The target is a phage tail terminator protein from Pyramidobacter, or possibly one domain of it.

Target sequence: MTLVEAIRALVAGAGVQNVYIVDAPESLLSAGAVVVIPYGADTYETLPIGMQHFQIRVSAASFVASEALCWQAFRALADKTITGADRRCISSVAANQEPFFLGKEDALYIHEFNVQVTACWKE

Starting nanobody, numbered sequentially along the chain: EVQLVESGGGLVQAGGSLRLSCVASGIDVSSNLLAWYRQPPGNERDWVATIFGDIIMYADSVKGRFTVSRDNAKNTLYLQMNSLEPEDTATYYCWDHDNRIWGQGTLVTVSS

Predicted complex (target, then binder):
């Protein structure tokens, strides 16, 4: 499994039913959805270690529902260790940014936060 | 075409054990993000456990008592429930996150 798939599974493992990678079905955005978006990676040339960046974007039909779901996702990812991904070493998840309100689009309220995953590279 | 069918529910006394099965067709239980949920009478569905590859997560209320496993040859997901309590009484469902499909559910009743 990839790191983005592991992040999705951790969010699902906090009881989030609607969690997707990159894109969610439009019909589910108002019902409450968490979308995991990879958006970059850093590497260290002398070590088989990298940092991958993910945006966790949350939408719902009300501010309170969107905020609550975003905090649920945040708590699912804070201080997590991933084992069993493609990496052989322990991957650590850092959620250093608390959920914040991004804005309203039509009838959807959007919150987000970012996470960083430090992982060893494997073939 | 995608189907999930739960079985193994029934009446059991508190402290007892029960194993639920979720037989899948149209998907591969080894590759999909799957979960167990339960719906207590008169309440909403509550998350119980999630499995994806080697990642297995449990709700706090069932940790140490419930175990998720699968048999890839039978394309079946299992929920082993031990030390059952009356509060575990619910209809149990399996859920496929990838296809957004529920099973029909299997009723578990735990008597005191």
């Amino acid at each position: 499994m990839t790191l983005v798939e592991a992040i999705r599974a951790l969010v699902a493992g906090a009881g989030v039913q609607n969690v997707y990678i990159v894109d969610a079905p439009e019909s589910l955005l108002s019902a409450g959805a968490v979308v995991v978006i990879p958006y970059g990676a850093d590497t260290y040339e002398t070590l088989p270690i990298g940092m991958q960046h993910f945006q966790i974007r949350v939408s719902a039909a009300s501010f309170v529902a969107s905020e609550a779901l975003c905090w649920q996702a945040f708590r699912a990812l804070a201080d997590k260790t991933i084992t069993g991904a493609d990496r052989r070493c322990i991957s650590s998840v850092a959620a250093n940014q608390e959920p914040f309100f991004l804005g309203k689009e039509d009838a959807l309220y959007i919150h987000e936060f970012n996470v960083q995953v430090t992982a060893c590279w494997k073939e | 075409e995608v189907q999930l069918v739960e079985s193994g529910g029934g009446l059991v006394q508190a402290g007892g054990s029960l194993r639920l099965s979720c037989v899948a067709s149209g998907i591969d239980v080894s590759s999909n993000l799957l979960a167990w949920y339960r719906q207590p009478p008169g309440n909403e569905r509550d998350w119980v456990a999630t499995i994806f590859g080697d990642i297995i997560m449990y709700a706090d209320s069932v940790k140490g008592r419930f175990t998720v496993s699968r048999d890839n040859a039978k394309n079946t997901l299992y929920l082993q429930m031990n030390s059952l309590e009356p509060e575990d009484t619910a209809t149990y469902y399996c859920w496929d996150h990838d296809n957004r499909i529920w099973g029909q559910g299997t009723l578990v009743t735990v008597s005191s």

All structures and binding effects described here are computed predictions, not measurements.

Problem 1. Binder L33, in CDR1, rests against R8, A9 and A12 on a target helix. With the starting design as the baseline, is the L33F candidate a better binder?

Solution. No, it is predicted to be far poorer, and no reliable bound pose emerges. Leucine probably fits closely against the small alanines, leaving little room for a rigid ring.

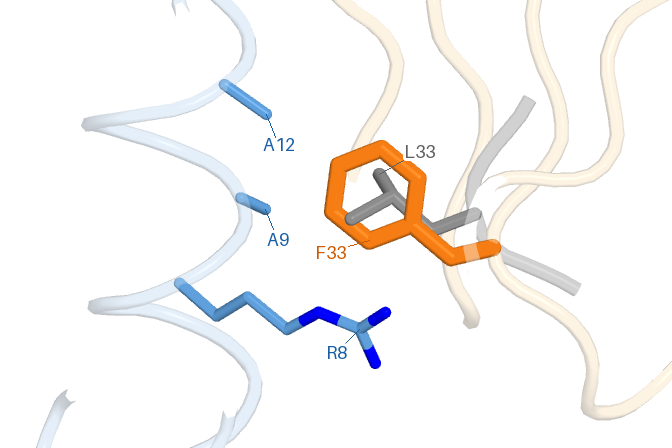
L33F beside target R8, A9 and A12, with the old side chain in gray, the new one in orange and target residues in blue. In every panel, a dashed line is a polar contact in that particular model; the text counts only contacts that most of the models share.

Problem 2. Does binding survive L33Y, another swap of the leucine touching target R8, A9 and A12?

Solution. No, predicted binding weakens sharply, again without a dependable pose. Tyrosine likely shares phenylalanine's problem of bulk, and its hydroxyl offers no rescue.

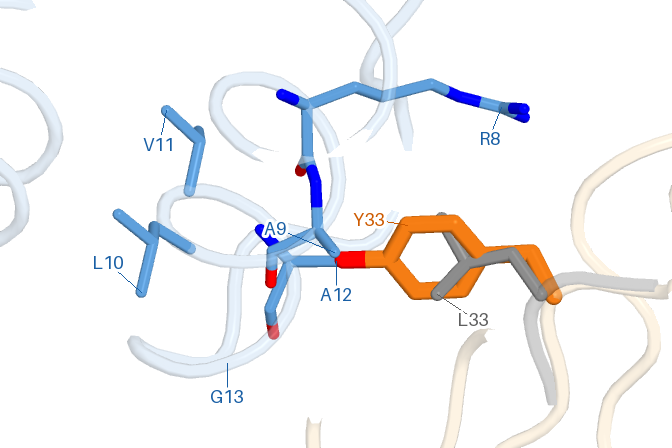
L33Y overlaid on the baseline pose, near target residues R8 to G13.

Problem 3. Binder D54, in CDR2, only grazes target M1 and G84. Could D54V boost affinity?

Solution. No, predicted affinity falls steeply, and the candidate cannot be placed with confidence. The faint original contacts do not explain this. Valine, which branches next to the backbone, may suit the loop's shape poorly.

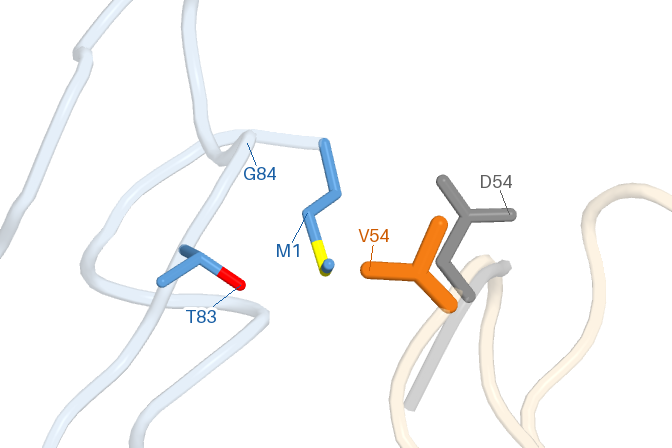
D54V with target M1, T83 and G84.

Problem 4. Binder M57, in CDR2, lies against G13 of the target helix. What would you expect M57F to do to binding?

Solution. Probably nothing: the prediction is about level, and the baseline stays. F57 reaches target A9 and L10 as well as G13, and binder R100 picks up target P25. However, binder I55 loses its packing on target A6 and A9, so the gains and losses may cancel.

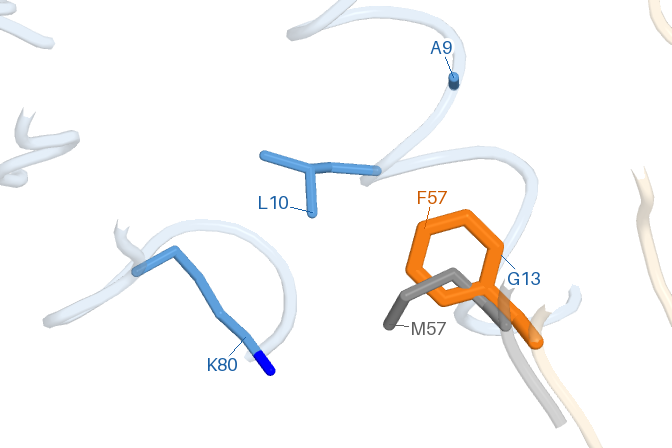
M57F with target A9, L10, G13 and K80.

Problem 5. Binder T50, in CDR2, touches target A12 and G13 and hydrogen-bonds to the A12 backbone. Binder D98, in CDR3, forms a salt bridge with target R8. How does T50L with D98E look for binding?

Solution. Poor: modelled binding deteriorates greatly, with no trustworthy pose. Leucine lacks threonine's hydroxyl, while glutamate keeps the charge but carries it farther out. Either swap, or both, could be responsible.

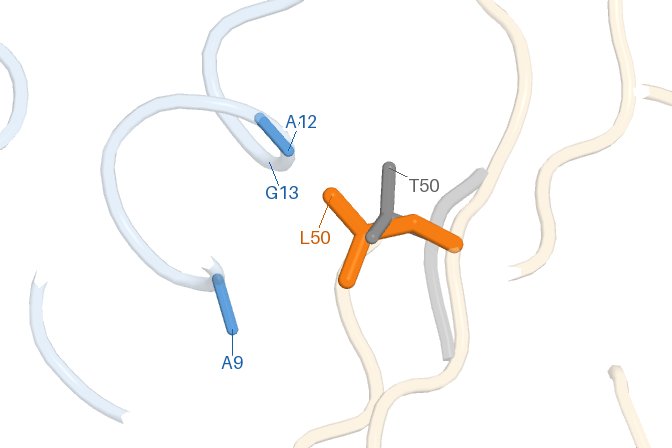
T50L overlaid on the baseline pose, near target A9, A12 and G13.

Problem 6. In the binder's CDR2, G53 brushes target M1, and D54 brushes M1 and G84. Does G53Y with D54Y strengthen the binder's hold?

Solution. Yes, predicted binding strengthens, and this candidate becomes the baseline. Y53 packs against target M1. Y54 lies against target M1, T83, G84 and A85 and hydrogen-bonds to the T83 backbone. The rings appear to cover surface that was hardly used, though their separate contributions are unknown.

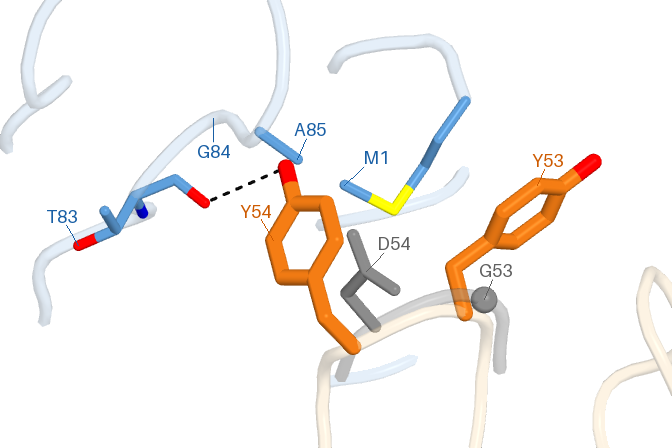
G53Y and D54Y with target M1, T83, G84 and A85.

Problem 7. Binder H97, in CDR3, contacts target A12 and Q17. Its backbone hydrogen-bonds to target R8, and it also bonds to the Q17 backbone. Is the H97Q candidate a better binder than the baseline?

Solution. No, it is predicted to be much poorer, and its pose is unresolved. Glutamine can form hydrogen bonds too, but its flexible chain probably cannot reproduce the packing and bonding geometry of the flat histidine ring.

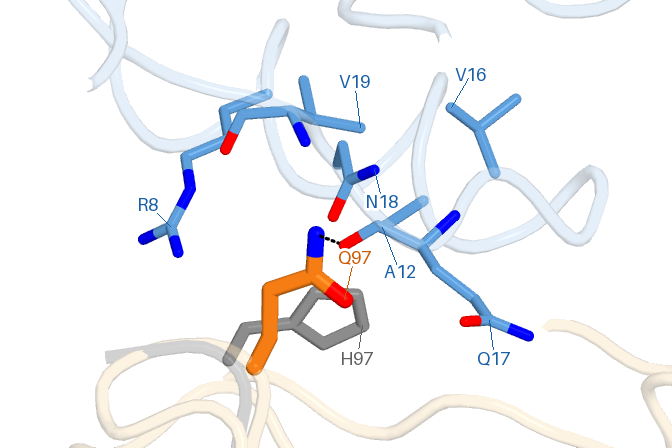
H97Q with target R8, A12 and V16 to V19.

Problem 8. Binder F52, in CDR2, sits against target M1, E5 and A9. Does binding survive F52L intact?

Solution. No, computed binding weakens greatly, and no convincing complex forms. Leucine is still hydrophobic, so the site seems to need something more specific, perhaps the reach and flat face of the phenyl ring.

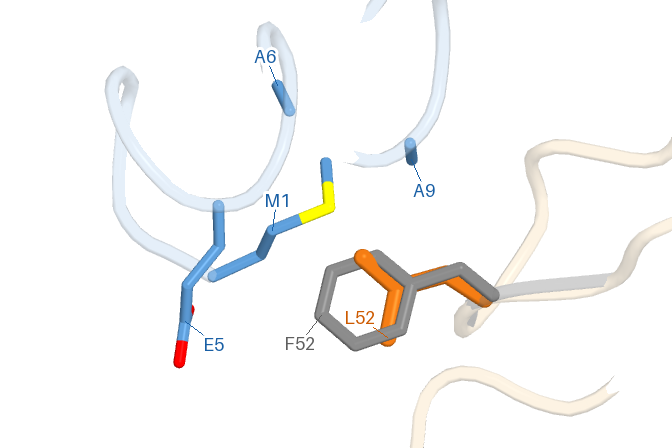
F52L with target M1, E5, A6 and A9.

Problem 9. Binder Y53 rests on target M1, and binder M57 on target G13. Could Y53G with M57F boost affinity?

Solution. No, predicted affinity drops, and the baseline stays. G53 makes no lasting contact. F57 again covers target A9, L10 and G13, while binder I55 again loses target A6 and A9. Since M57F alone was neutral earlier, losing Y53 is the likelier cause, although that comparison used a different baseline.

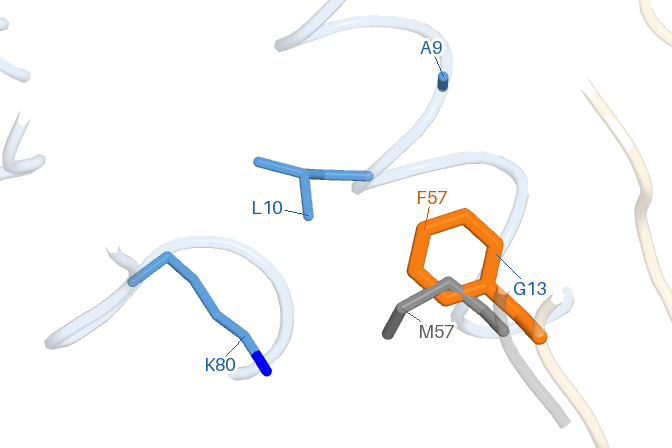
M57F with target A9, L10, G13 and K80.

Problem 10. Binder L33 still touches target R8, A9 and A12. What would you expect L33F to do in the baseline carrying Y53 and Y54?

Solution. Probably weaken binding severely: the prediction again gives no reliable pose. The added CDR2 contacts apparently cannot compensate for a poor fit against the helix.

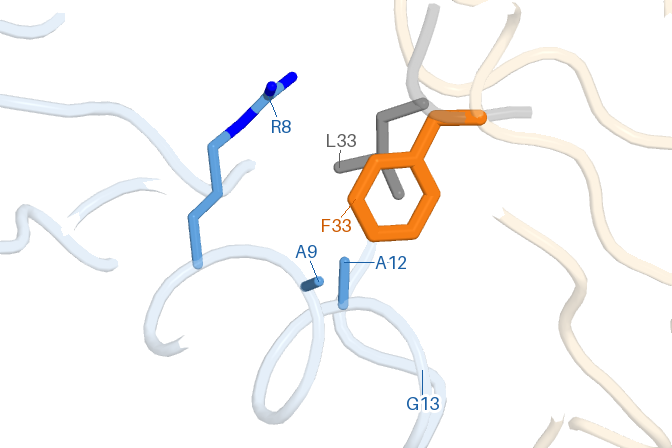
L33F with target R8, A9, A12 and G13.

Problem 11. Binder L33 contacts target R8, A9 and A12, and binder Y53 contacts target M1. How does L33I with Y53R look for binding?

Solution. Poor, with a large predicted loss and no settled pose. Isoleucine matches leucine in size but branches earlier, and arginine puts a charge where a ring met the nonpolar methionine. The two effects cannot be separated here.

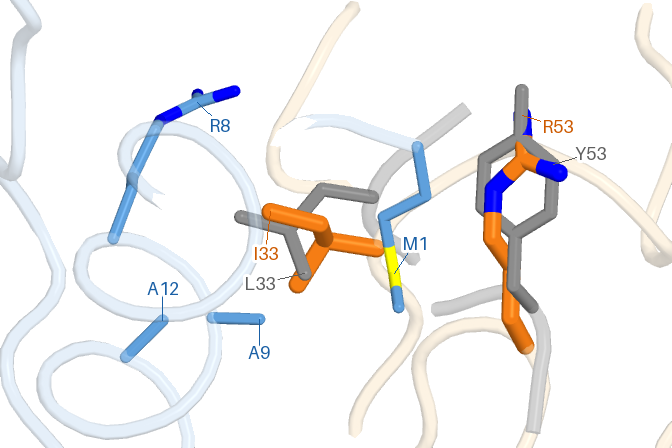
L33I and Y53R with target M1, R8, A9 and A12.

Problem 12. Binder Y54 packs against target M1, T83, G84 and A85 and hydrogen-bonds to the T83 backbone. Does Y54N strengthen the binder's hold?

Solution. Yes, predicted binding strengthens, and the new baseline carries Y53 and N54. Asparagine gives up the ring's packing but hydrogen-bonds to both the backbone and the side chain of target T83. Well-placed polar bonds seem to be worth more at this target loop than broad coverage. The amide can also donate hydrogen bonds, which the original aspartate side chain normally cannot.

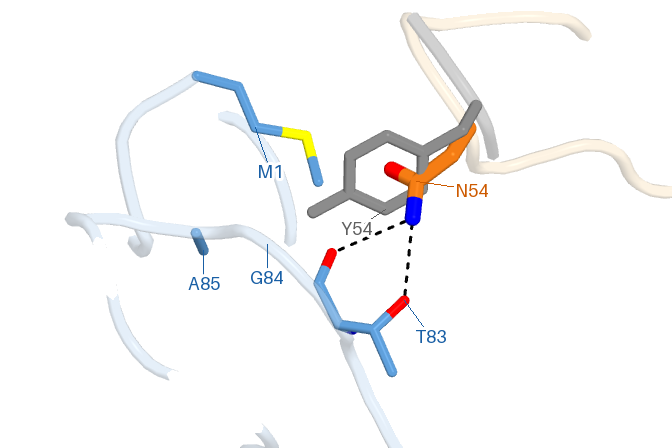
Y54N with target M1, T83, G84 and A85.

Problem 13. Binder F52 touches target M1, E5 and A9, and binder D98 pairs with target R8. Is the candidate with F52Y and D98N a better binder than the baseline?

Solution. No, it is predicted to be far poorer and has no credible pose. The added hydroxyl may crowd a snug site, and neutral asparagine cannot form the salt bridge. Neither swap is tested alone.

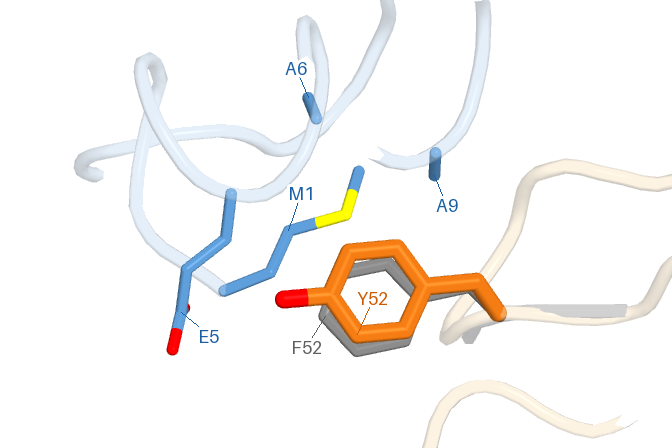
F52Y overlaid on the baseline pose, near target M1, E5, A6 and A9.

Problem 14. Binder I55, in CDR2, nestles against target M1, A6 and A9. Does binding survive I55V intact?

Solution. No, predicted binding weakens greatly. V55, one carbon smaller, only skims target M1. Binder M57 gains contact with target L10, but binder N54 loses its hydrogen bonds to target T83. Isoleucine may therefore both fill space against the helix and hold its neighbour in bonding position.

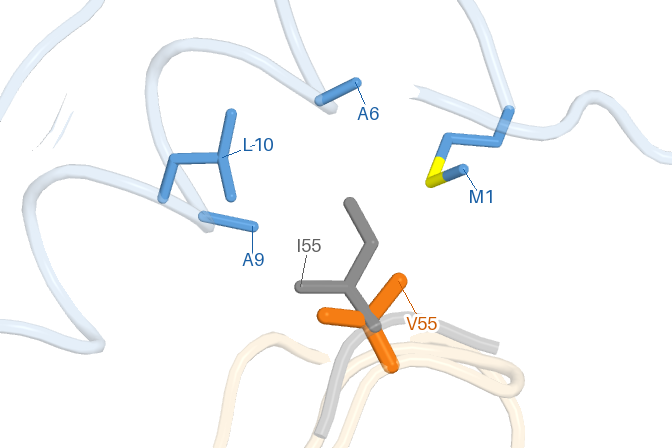
I55V with target M1, A6, A9 and L10.

Problem 15. Binder Y53 lies on target M1, and binder N54 hydrogen-bonds to target T83. Could Y53W with N54G boost affinity?

Solution. No, computed affinity falls sharply. W53 still packs against target M1, whereas G54 keeps no steady contact. The lost T83 bonds are a plausible cause, but the larger ring or a more flexible loop could contribute.

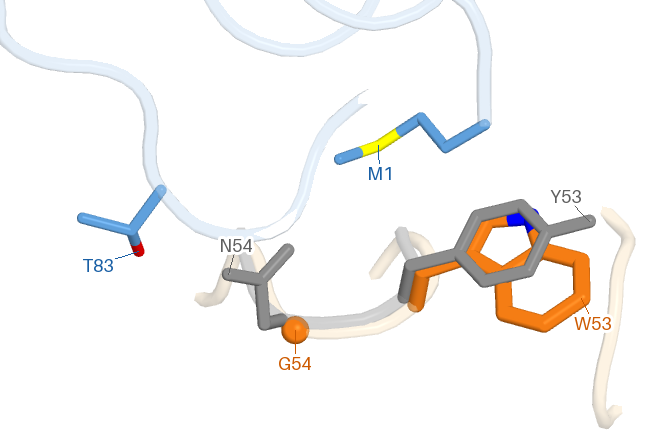
Y53W and N54G with target M1 and T83.

Problem 16. Binder T50 touches target A12 and G13 and bonds to the A12 backbone, while binder D98 forms the salt bridge to target R8. What would you expect T50S with D98P to do to binding?

Solution. Probably weaken it greatly, as the model finds no dependable pose. Serine keeps the hydroxyl but loses a methyl group available for packing. Proline removes the charge and constrains the CDR3 backbone. The loss cannot be assigned to either alone.

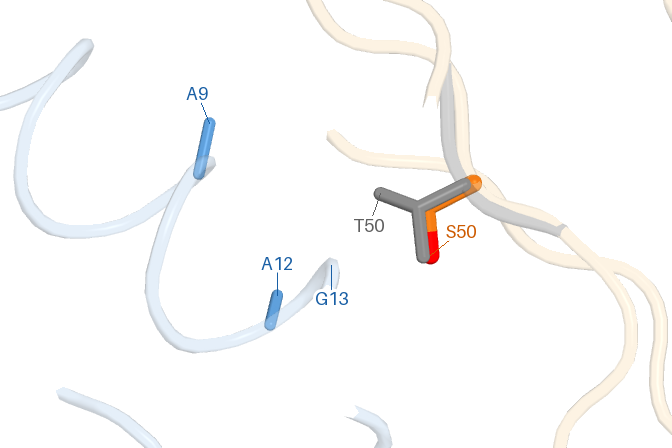
T50S overlaid on the baseline pose, near target A9, A12 and G13.

The best design overall is the candidate from Problem 12, which differs from the start by G53Y and D54N. It is predicted to bind better than the starting nanobody, with a confidently modelled interface.

Final sequence: EVQLVESGGGLVQAGGSLRLSCVASGIDVSSNLLAWYRQPPGNERDWVATIFYNIIMYADSVKGRFTVSRDNAKNTLYLQMNSLEPEDTATYYCWDHDNRIWGQGTLVTVSS

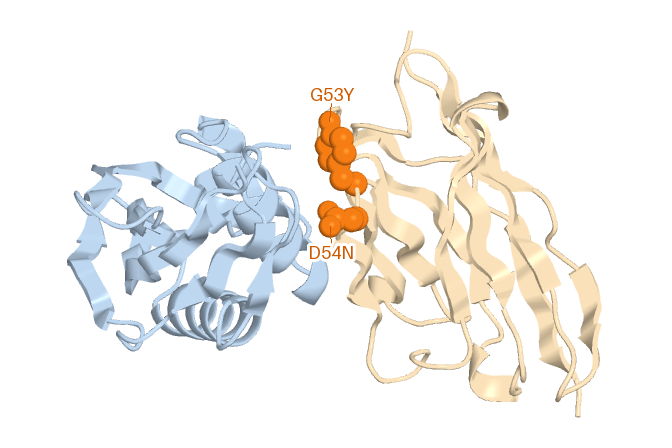
The whole final complex, with the target in pale blue, the binder in pale orange and the side chains that differ from the start as orange spheres.

The predictions favor a binder that fits closely against the target helix around A9, A12 and G13. They favor leucine at binder position 33, phenylalanine at 52 and isoleucine at 55. Aromatic rings at 33 and smaller side chains at 52 or 55 are best avoided. Position 57 accepts either methionine or phenylalanine.

Among the binder's polar contacts, the predictions favor histidine at 97, reaching target R8, A12 and Q17, over glutamine. T50, bonded to the target's A12 backbone, and D98, paired with target R8, also look worth keeping, though they were only changed alongside other swaps. Binder W47 on target G13 to G15, W95 and W102 on target Q17, and R100 on target N18, Y20 and L28 complete the final interface, but were never varied.

The predicted gains come where the starting CDR2 hardly meets the target. There the models favor tyrosine at binder position 53 to cover target M1, and asparagine at 54 to hydrogen-bond with target T83. They disfavor side chains at 54 that cannot make such bonds, such as valine.